# A nanobody against a Brachybacterium NUDIX hydrolase

Our target was a NUDIX hydrolase from Brachybacterium.

Target sequence: MPLPVRQLSAVLDALPGPVRRKIVWCAVRLSQPRFLVSVCAVLRTADGRVLLFEHRFWEDGRWGVPSGHMLPGETPQAAAARELREESGLRSTDLRVIDVVGGQRHRVEIWLRGSIDIDEAPGQDVLQAREICRAALLPPEQAVRVARPGQARVLRAILAREEDGGSPRPCTPG

Starting nanobody, numbered sequentially along the chain: DVQLQASGGGSVQAGGSLRLSCVASQNNIKFIVVGWYRQVPGSQRERVALIRGETIKYAGSVEGRFTISRDNAKNSIYLQMNNLKPEDSAVYYCRAVATFIYWGQGTQVTVSS

Modelled complex:
């Protein structure tokens, strides 16, 4: 494609760099699909229980992990921490991304793991009354059984990896 | 469902004592953690004392003055507050944790100078 590429390059090269970048960025924004990005957090107490929230408006599996949409400028960790505080007032530690799940209808889910300390009080008596009815602290097996189907599958895979990865194995001498 | 009923608050002069009680509506639930928390308007709710198993923890500001206890036969959690100070004035909430986190409705404690 020497002629179309040469002509396009020449036009773009004639522009000041900031203008060229803005034009290219606008073209990409207009031509590329946009994805809704959400975070899902697998949060555990020191004794291994998993935090789930009961959602008022969910019809298929009312229980799920703390989750919500990322806002512009947030890291996934900041988004998960913010959603947890907004939904429950709880604080998390050691948040890290452990999986990214995509593919349905322009949606990407970023899954994180972390810890919660239930001895500290939440800062306010706020389960988000419009969306969240209750919070539960469940053993991992029960958490998988009650979570909504889409989350249950991912949660099961994550918790299975934690069980295997949490048992260090001695190296066998060669 | 479990309901926690807190009582025993009131007004007292500095140096006085109060005993808070919290009664759970069901006696067949094993709570992992029970405790007392307090909140001054405009501030976050803070931990005062808790019992986890055989471990008891106190906030530094109340250690030596407050005693948390529980009576499983009466489904009750107590907070004995001695040598009260004006900075102890707050709404006190009992809390119990099992599968769910349960809060009492709160009881006001007011300590006058």
């Amino acid at each position: 494609m020497p002629l179309p590429v040469r002509q396009l390059s020449a036009v773009l090269d004639a522009l000041p760099g900031p203008v060229r970048r803005k034009i290219v960025w606008c073209a990409v924004r207009l031509s590329q699909p946009r994805f809704l990005v959400s975070v899902c957090a697998v949060l555990r107490t020191a004794d291994g229980r998993v935090l789930l929230f009961e959602h008022r408006f969910w019809e298929d599996g009312r229980w799920g992990v703390p989750s919500g949409h990322m806002l512009p400028g947030e890291t996934p960790q900041a988004a998960a921490a913010r959603e947890l505080r907004e939904e429950s007032g709880l604080r998390s530690t050691d948040l890290r991304v452990i999986d990214v799940v995509g593919g349905q209808r322009h949606r990407v889910e970023i899954w994180l793991r972390g810890s919660i300390d239930i001895d500290e009080a939440p800062g306010q008596d706020v389960l988000q009354a419009r969306e969240i009815c209750r919070a539960a602290l469940l053993p991992p097996e029960q958490a998988v059984r009650v979570a909504r189907p889409g989350q249950a599958r991912v949660l099961r895979a994550i918790l299975a990896r934690e069980e295997d990865g949490g048992s260090p194995r001695p190296c066998t001498p060669g | 469902d479990v309901q926690l009923q807190a009582s025993g608050g009131g007004s007292v002069q500095a140096g006085g004592s109060l005993r808070l009680s919290c009664v759970a509506s069901q006696n067949n639930i094993k709570f992992i953690v029970v405790g007392w928390y307090r909140q001054v308007p405009g501030s976050q709710r803070e931990r005062v004392a808790l019992i986890r198993g055989e471990t008891i923890k106190y906030a530094g500001s109340v250690e030596g003055r407050f005693t948390i206890s529980r009576d499983n036969a009466k489904n009750s959690i107590y907070l004995q507050m001695n040598n009260l100070k004006p900075e102890d004035s707050a709404v006190y909430y009992c809390r119990a944790v099992a599968t769910f986190i349960y809060w009492g409705q709160g009881t006001q404690v007011t300590v006058s100078s």

Every structure here was modelled, so please take each effect on binding as a prediction, never as a measurement.

## The CDR3 tip and CDR2

We began in the binder's CDR3 with T99W, and when this mutant was set against its parent, the starting design, its predicted binding was inferior. T99 had made a backbone-to-backbone hydrogen bond with L137, on a target strand. With tryptophan, the nanobody could not be placed reliably. That bond needs the main chains close together, and a bulky ring may have got in the way.

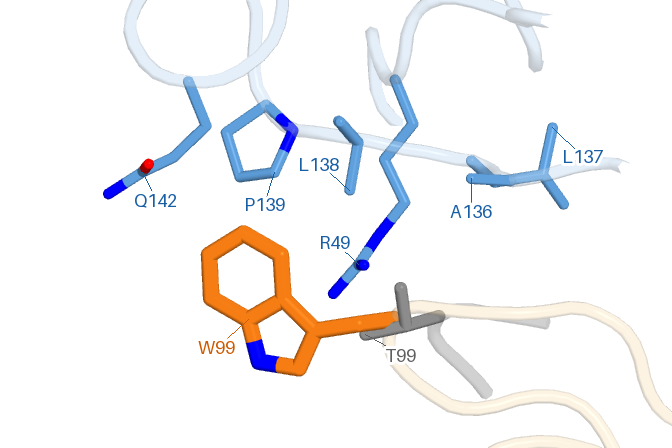
T99W near target A136, L137 and L138, with the old side chain in gray, the new one in orange and target residues in blue. Only one of the repeated predictions is pictured each time, with dashes for its possible hydrogen bonds; the text goes by what most predictions agree on, which may be fewer bonds.

K57Q, in CDR2, was classed as affinity-lowering in the prediction. The lysine had formed a salt bridge with D119, in a target loop, and the mutant had no convincing pose. Glutamine can hydrogen-bond but carries no charge, so the attraction to that aspartate was probably missed in this parent.

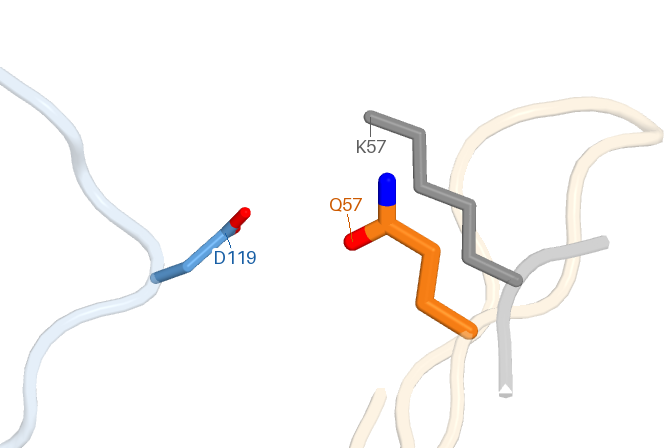
K57Q beside target D119.

## Around the target's I118 and D119

Predicted affinity after R95T was greatly reduced. From the base of CDR3, R95 had hydrogen-bonded to the backbone of the target's I118. Threonine is much shorter and uncharged, and it left the binding pose uncertain.

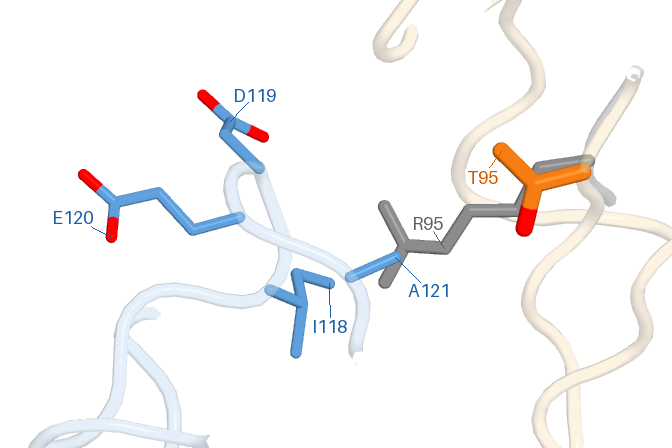
R95T with target I118, D119, E120 and A121.

And the takeaway for R95I? Modelled binding deteriorated sharply, again without a dependable pose. Isoleucine has no side-chain donor to offer the I118 backbone. With a polar and a nonpolar replacement faring alike, I would infer that arginine's reach and charged tip mattered beside this acidic loop.

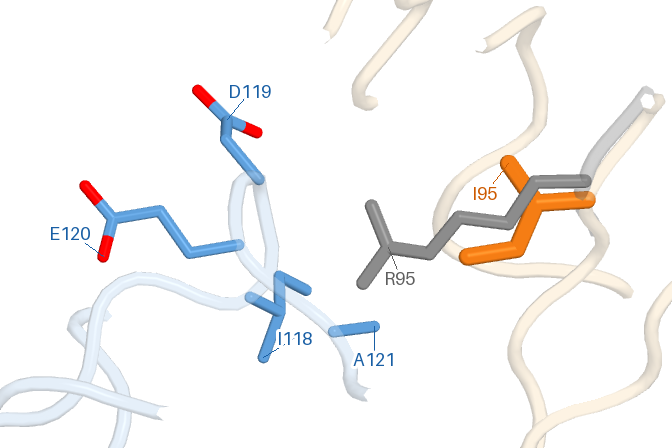
R95I with target I118, D119, E120 and A121.

Set against the parent, R52K+A98N had far superior predicted binding. In CDR2, K52 kept the arginine's salt bridge to the target's D119 and also packed against that residue. In CDR3, N98 only grazed the target's R49 and L137, as alanine had. Elsewhere, binder I101 gained packing on target I118, while binder K57 lost its bridge to D119, so that bridge was evidently dispensable here. The slimmer lysine may have fitted the loop better, but we cannot divide the credit between the substitutions. This double mutant became the parent.

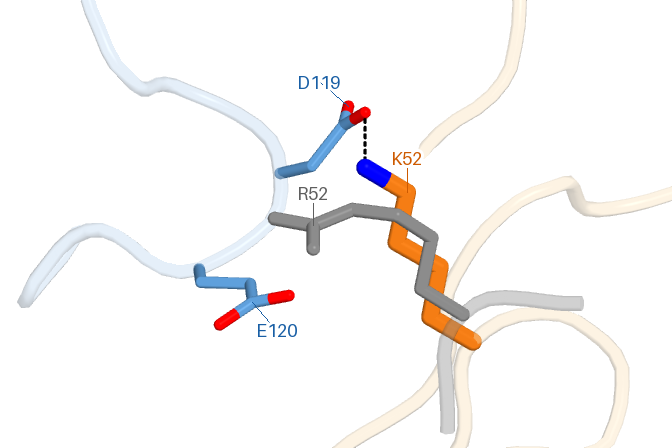
R52K beside target D119 and E120.

## CDR1 and the body of CDR3

I32S, in CDR1, came out as strongly affinity-lowering in the model. In this parent, I32 only brushed the target's R49, and serine made no lasting contact. So small a change in contacts hardly explains the result. Perhaps the hydrophobic side chain had supported the binder's own loops.

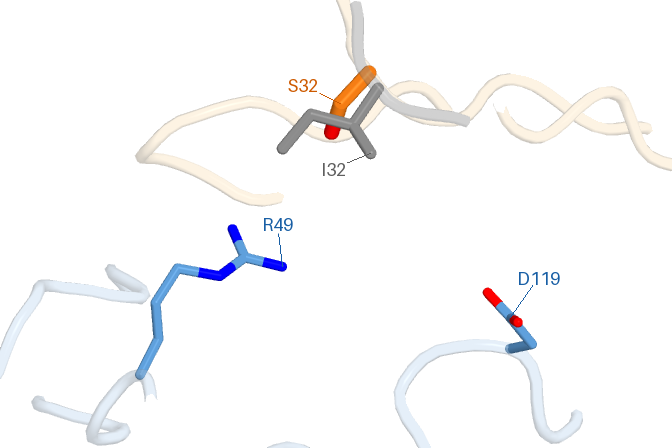
I32S with target R49 and D119.

Expected affinity after F100L+I101V fell steeply. In CDR3, F100 had rested against the target's W63, R134 and A136, and I101 against its I118. The mutant found no clear placement. Both substitutions kept hydrophobic character while trimming the side chain, which may have loosened the fit, though neither can be blamed individually.

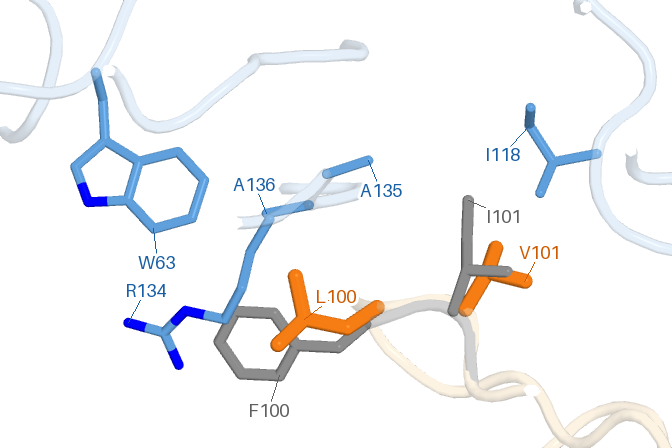
F100L+I101V laid onto the parent's pose, with target W63, I118, R134, A135 and A136.

For F31N, back in CDR1, the message was that predicted binding improved. Neither phenylalanine nor asparagine held a steady contact with the target. The gains appeared elsewhere: binder Y37 packed on target D119, binder W103 packed on target Q124, and binder N98 made a hydrogen bond involving backbone with target R49. The effect was presumably indirect, perhaps a shift in how the loops sat. F31N was carried into the parent.

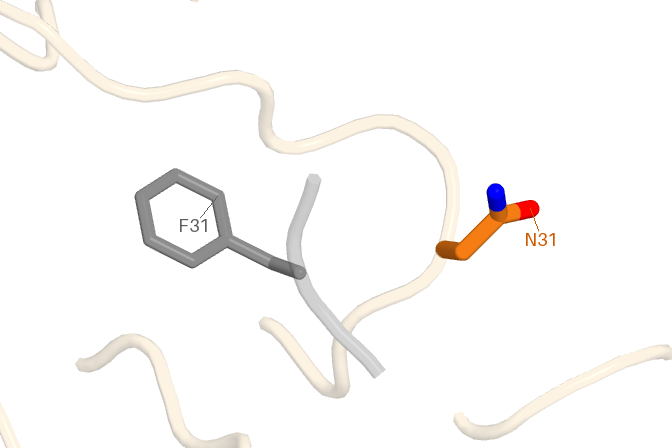
F31N, with the old binder laid onto the new pose and no target residue close enough to draw.

We compared T99H+F100H with that parent, and its computed binding was far inferior. T99 had been bonding to the backbone of target L137 and packing on L138, while F100 covered the patch at W63, R134 and A136. With the histidines, no trustworthy pose emerged. A ring at 99 might have crowded the strand, and a more polar ring at 100 might have suited the patch poorly, but this mutant could not separate those ideas.

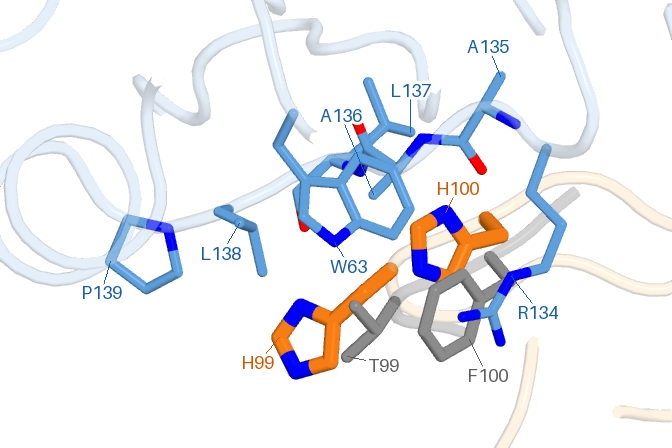
T99H+F100H laid onto the parent's pose, with target W63 and R134 through P139.

R95F+V97F was predicted to be severely affinity-lowering. By now R95 had a salt bridge with the target's D119 as well as its hydrogen bond to I118, and V97, also in CDR3, packed on I118. The mutant's position on the target was unresolved. Phenylalanine can make neither of arginine's polar interactions, which fitted the earlier results at 95. What the extra bulk at 97 did by itself remained unknown.

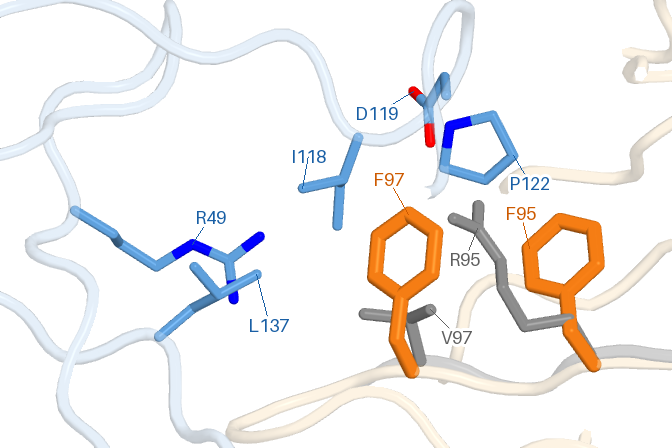
R95F+V97F laid onto the parent's pose, with target R49, I118, D119, P122 and L137.

Modelled affinity after F100I was improved. Isoleucine packed on the same target residues as phenylalanine, W63, R134 and A136, and binder R95 gained packing on target I118. So the patch did not appear to need an aromatic ring. Recall that leucine had fared badly here, but in the company of I101V. Isoleucine branches close to the backbone, a shape that may have suited both the patch and an extended main chain. This mutant became the parent.

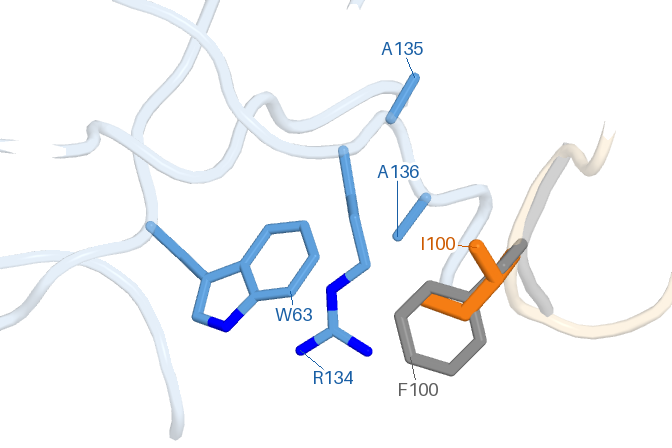
F100I with target W63, R134, A135 and A136.

## The outer part of CDR1

The takeaway for K30D was that predicted binding held about steady. Neither residue kept up any contact with the target, which probably explains why even a charge reversal mattered so little. The parent stayed as it was.

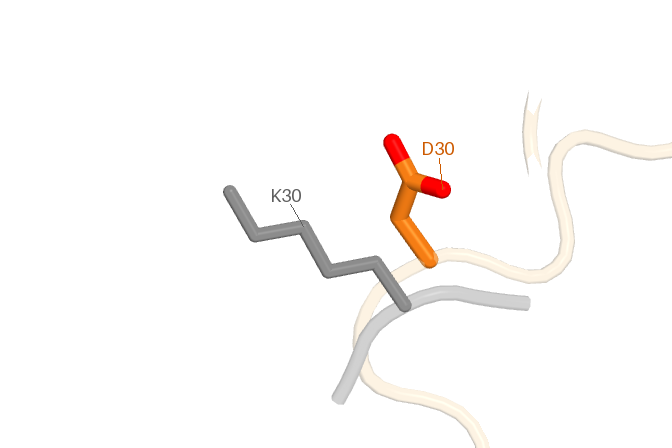
K30D, with no target residue close enough to draw.

Set beside the parent, N28I was about indistinguishable in computed binding. This position also made no steady target contact, whether polar or hydrophobic. Binder I101 picked up packing on target A135, but with no evident benefit, and the substitution was not kept.

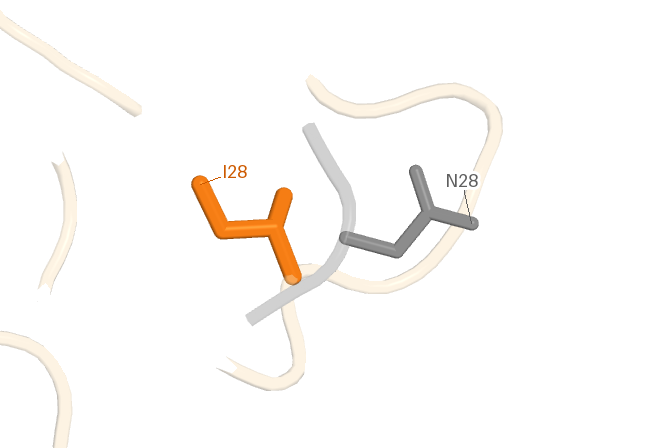
N28I, with no target residue near enough to show.

## CDR3 along the target strand

T99F was marked as strongly affinity-lowering in the prediction. Threonine's backbone bond to target L137 and its packing on L138 gave way to an uncertain pose. Like tryptophan, phenylalanine put a large ring where the chains ran close together, and I would suspect crowding in both cases.

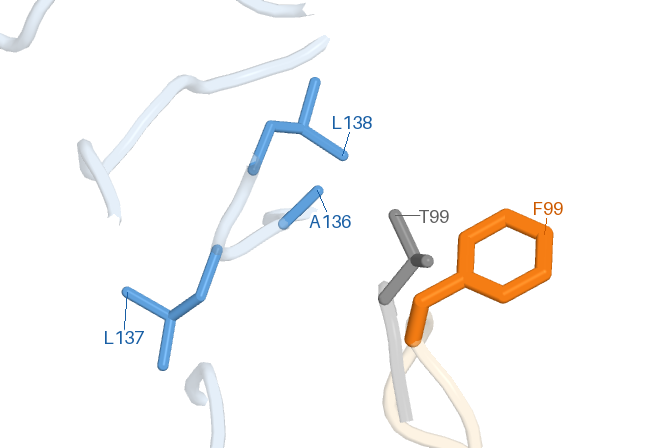
T99F with target A136, L137 and L138.

Predicted affinity after I100P was greatly reduced. I100 had packed on the target's W63, R134 and A136, whereas the proline mutant could not be positioned with confidence. Proline restricts the backbone and lacks an amide hydrogen, so it may have distorted the stretch of CDR3 that lay along the strand.

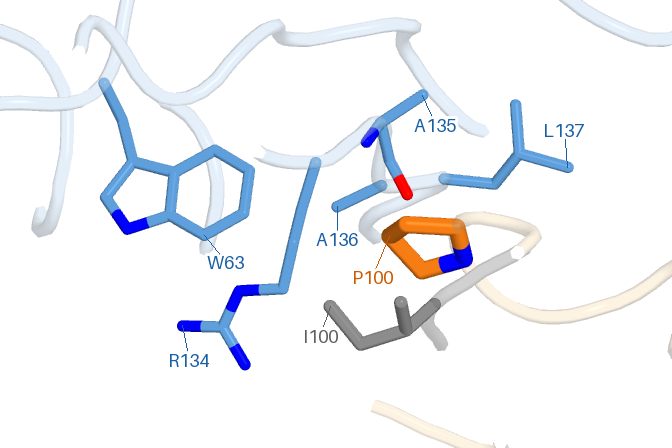
I100P laid onto the parent's pose, with target W63 and R134 through L137.

## The interface as a whole

The best design overall carried F31N+R52K+A98N+F100I. Its predicted binding was far better than that of the start, and its interface was modelled with confidence.

Final sequence: DVQLQASGGGSVQAGGSLRLSCVASQNNIKNIVVGWYRQVPGSQRERVALIKGETIKYAGSVEGRFTISRDNAKNSIYLQMNNLKPEDSAVYYCRAVNTIIYWGQGTQVTVSS

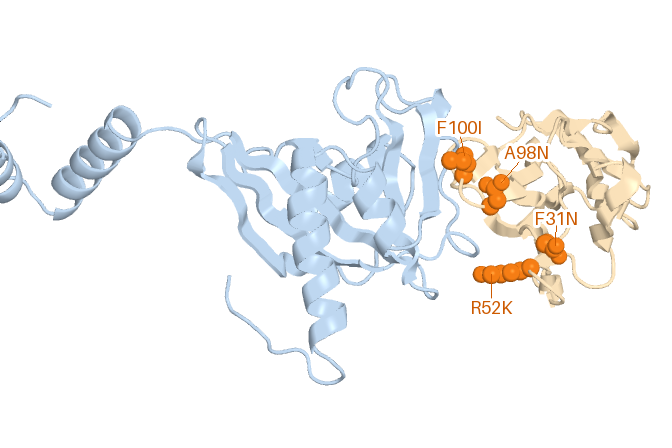
The whole final complex, with the target in pale blue, the binder in pale orange and the side chains that differ from the start as orange spheres.

So what did this target want? At its acidic loop, the predictions favored long, positively charged side chains. Binder R95 bonded to the I118 backbone and bridged to D119, K52 also bridged to D119, and framework R47 paired with E120. Around them, binder V97 packed on target I118, L50 packed on D119, and Y37 bonded to the D119 backbone. Further along, binder W103 lay against target P122, Q124 and D125, while binder Q44 and R45 reached target R91 and Q124, respectively. None of those framework residues was varied.

Along the target's strands, the predictions favored main-chain pairing with compact, branched side chains. Binder T99 paired with target L137, I101 paired with A135, and I100 covered W63, R134 and A136, with N98 bonding to nearby R49. In CDR1 they favored isoleucine at 32 and asparagine over phenylalanine at 31, probably for indirect reasons, and were indifferent to the substitutions tried at 28 and 30.

The predictions argued against replacing R95, putting large rings at 99, proline at 100 or serine at 32. They also disfavored K57Q, at least while that lysine still reached the target's D119. Above all, they favored positive charge facing D119 and a CDR3 slim enough to lie along the target strand.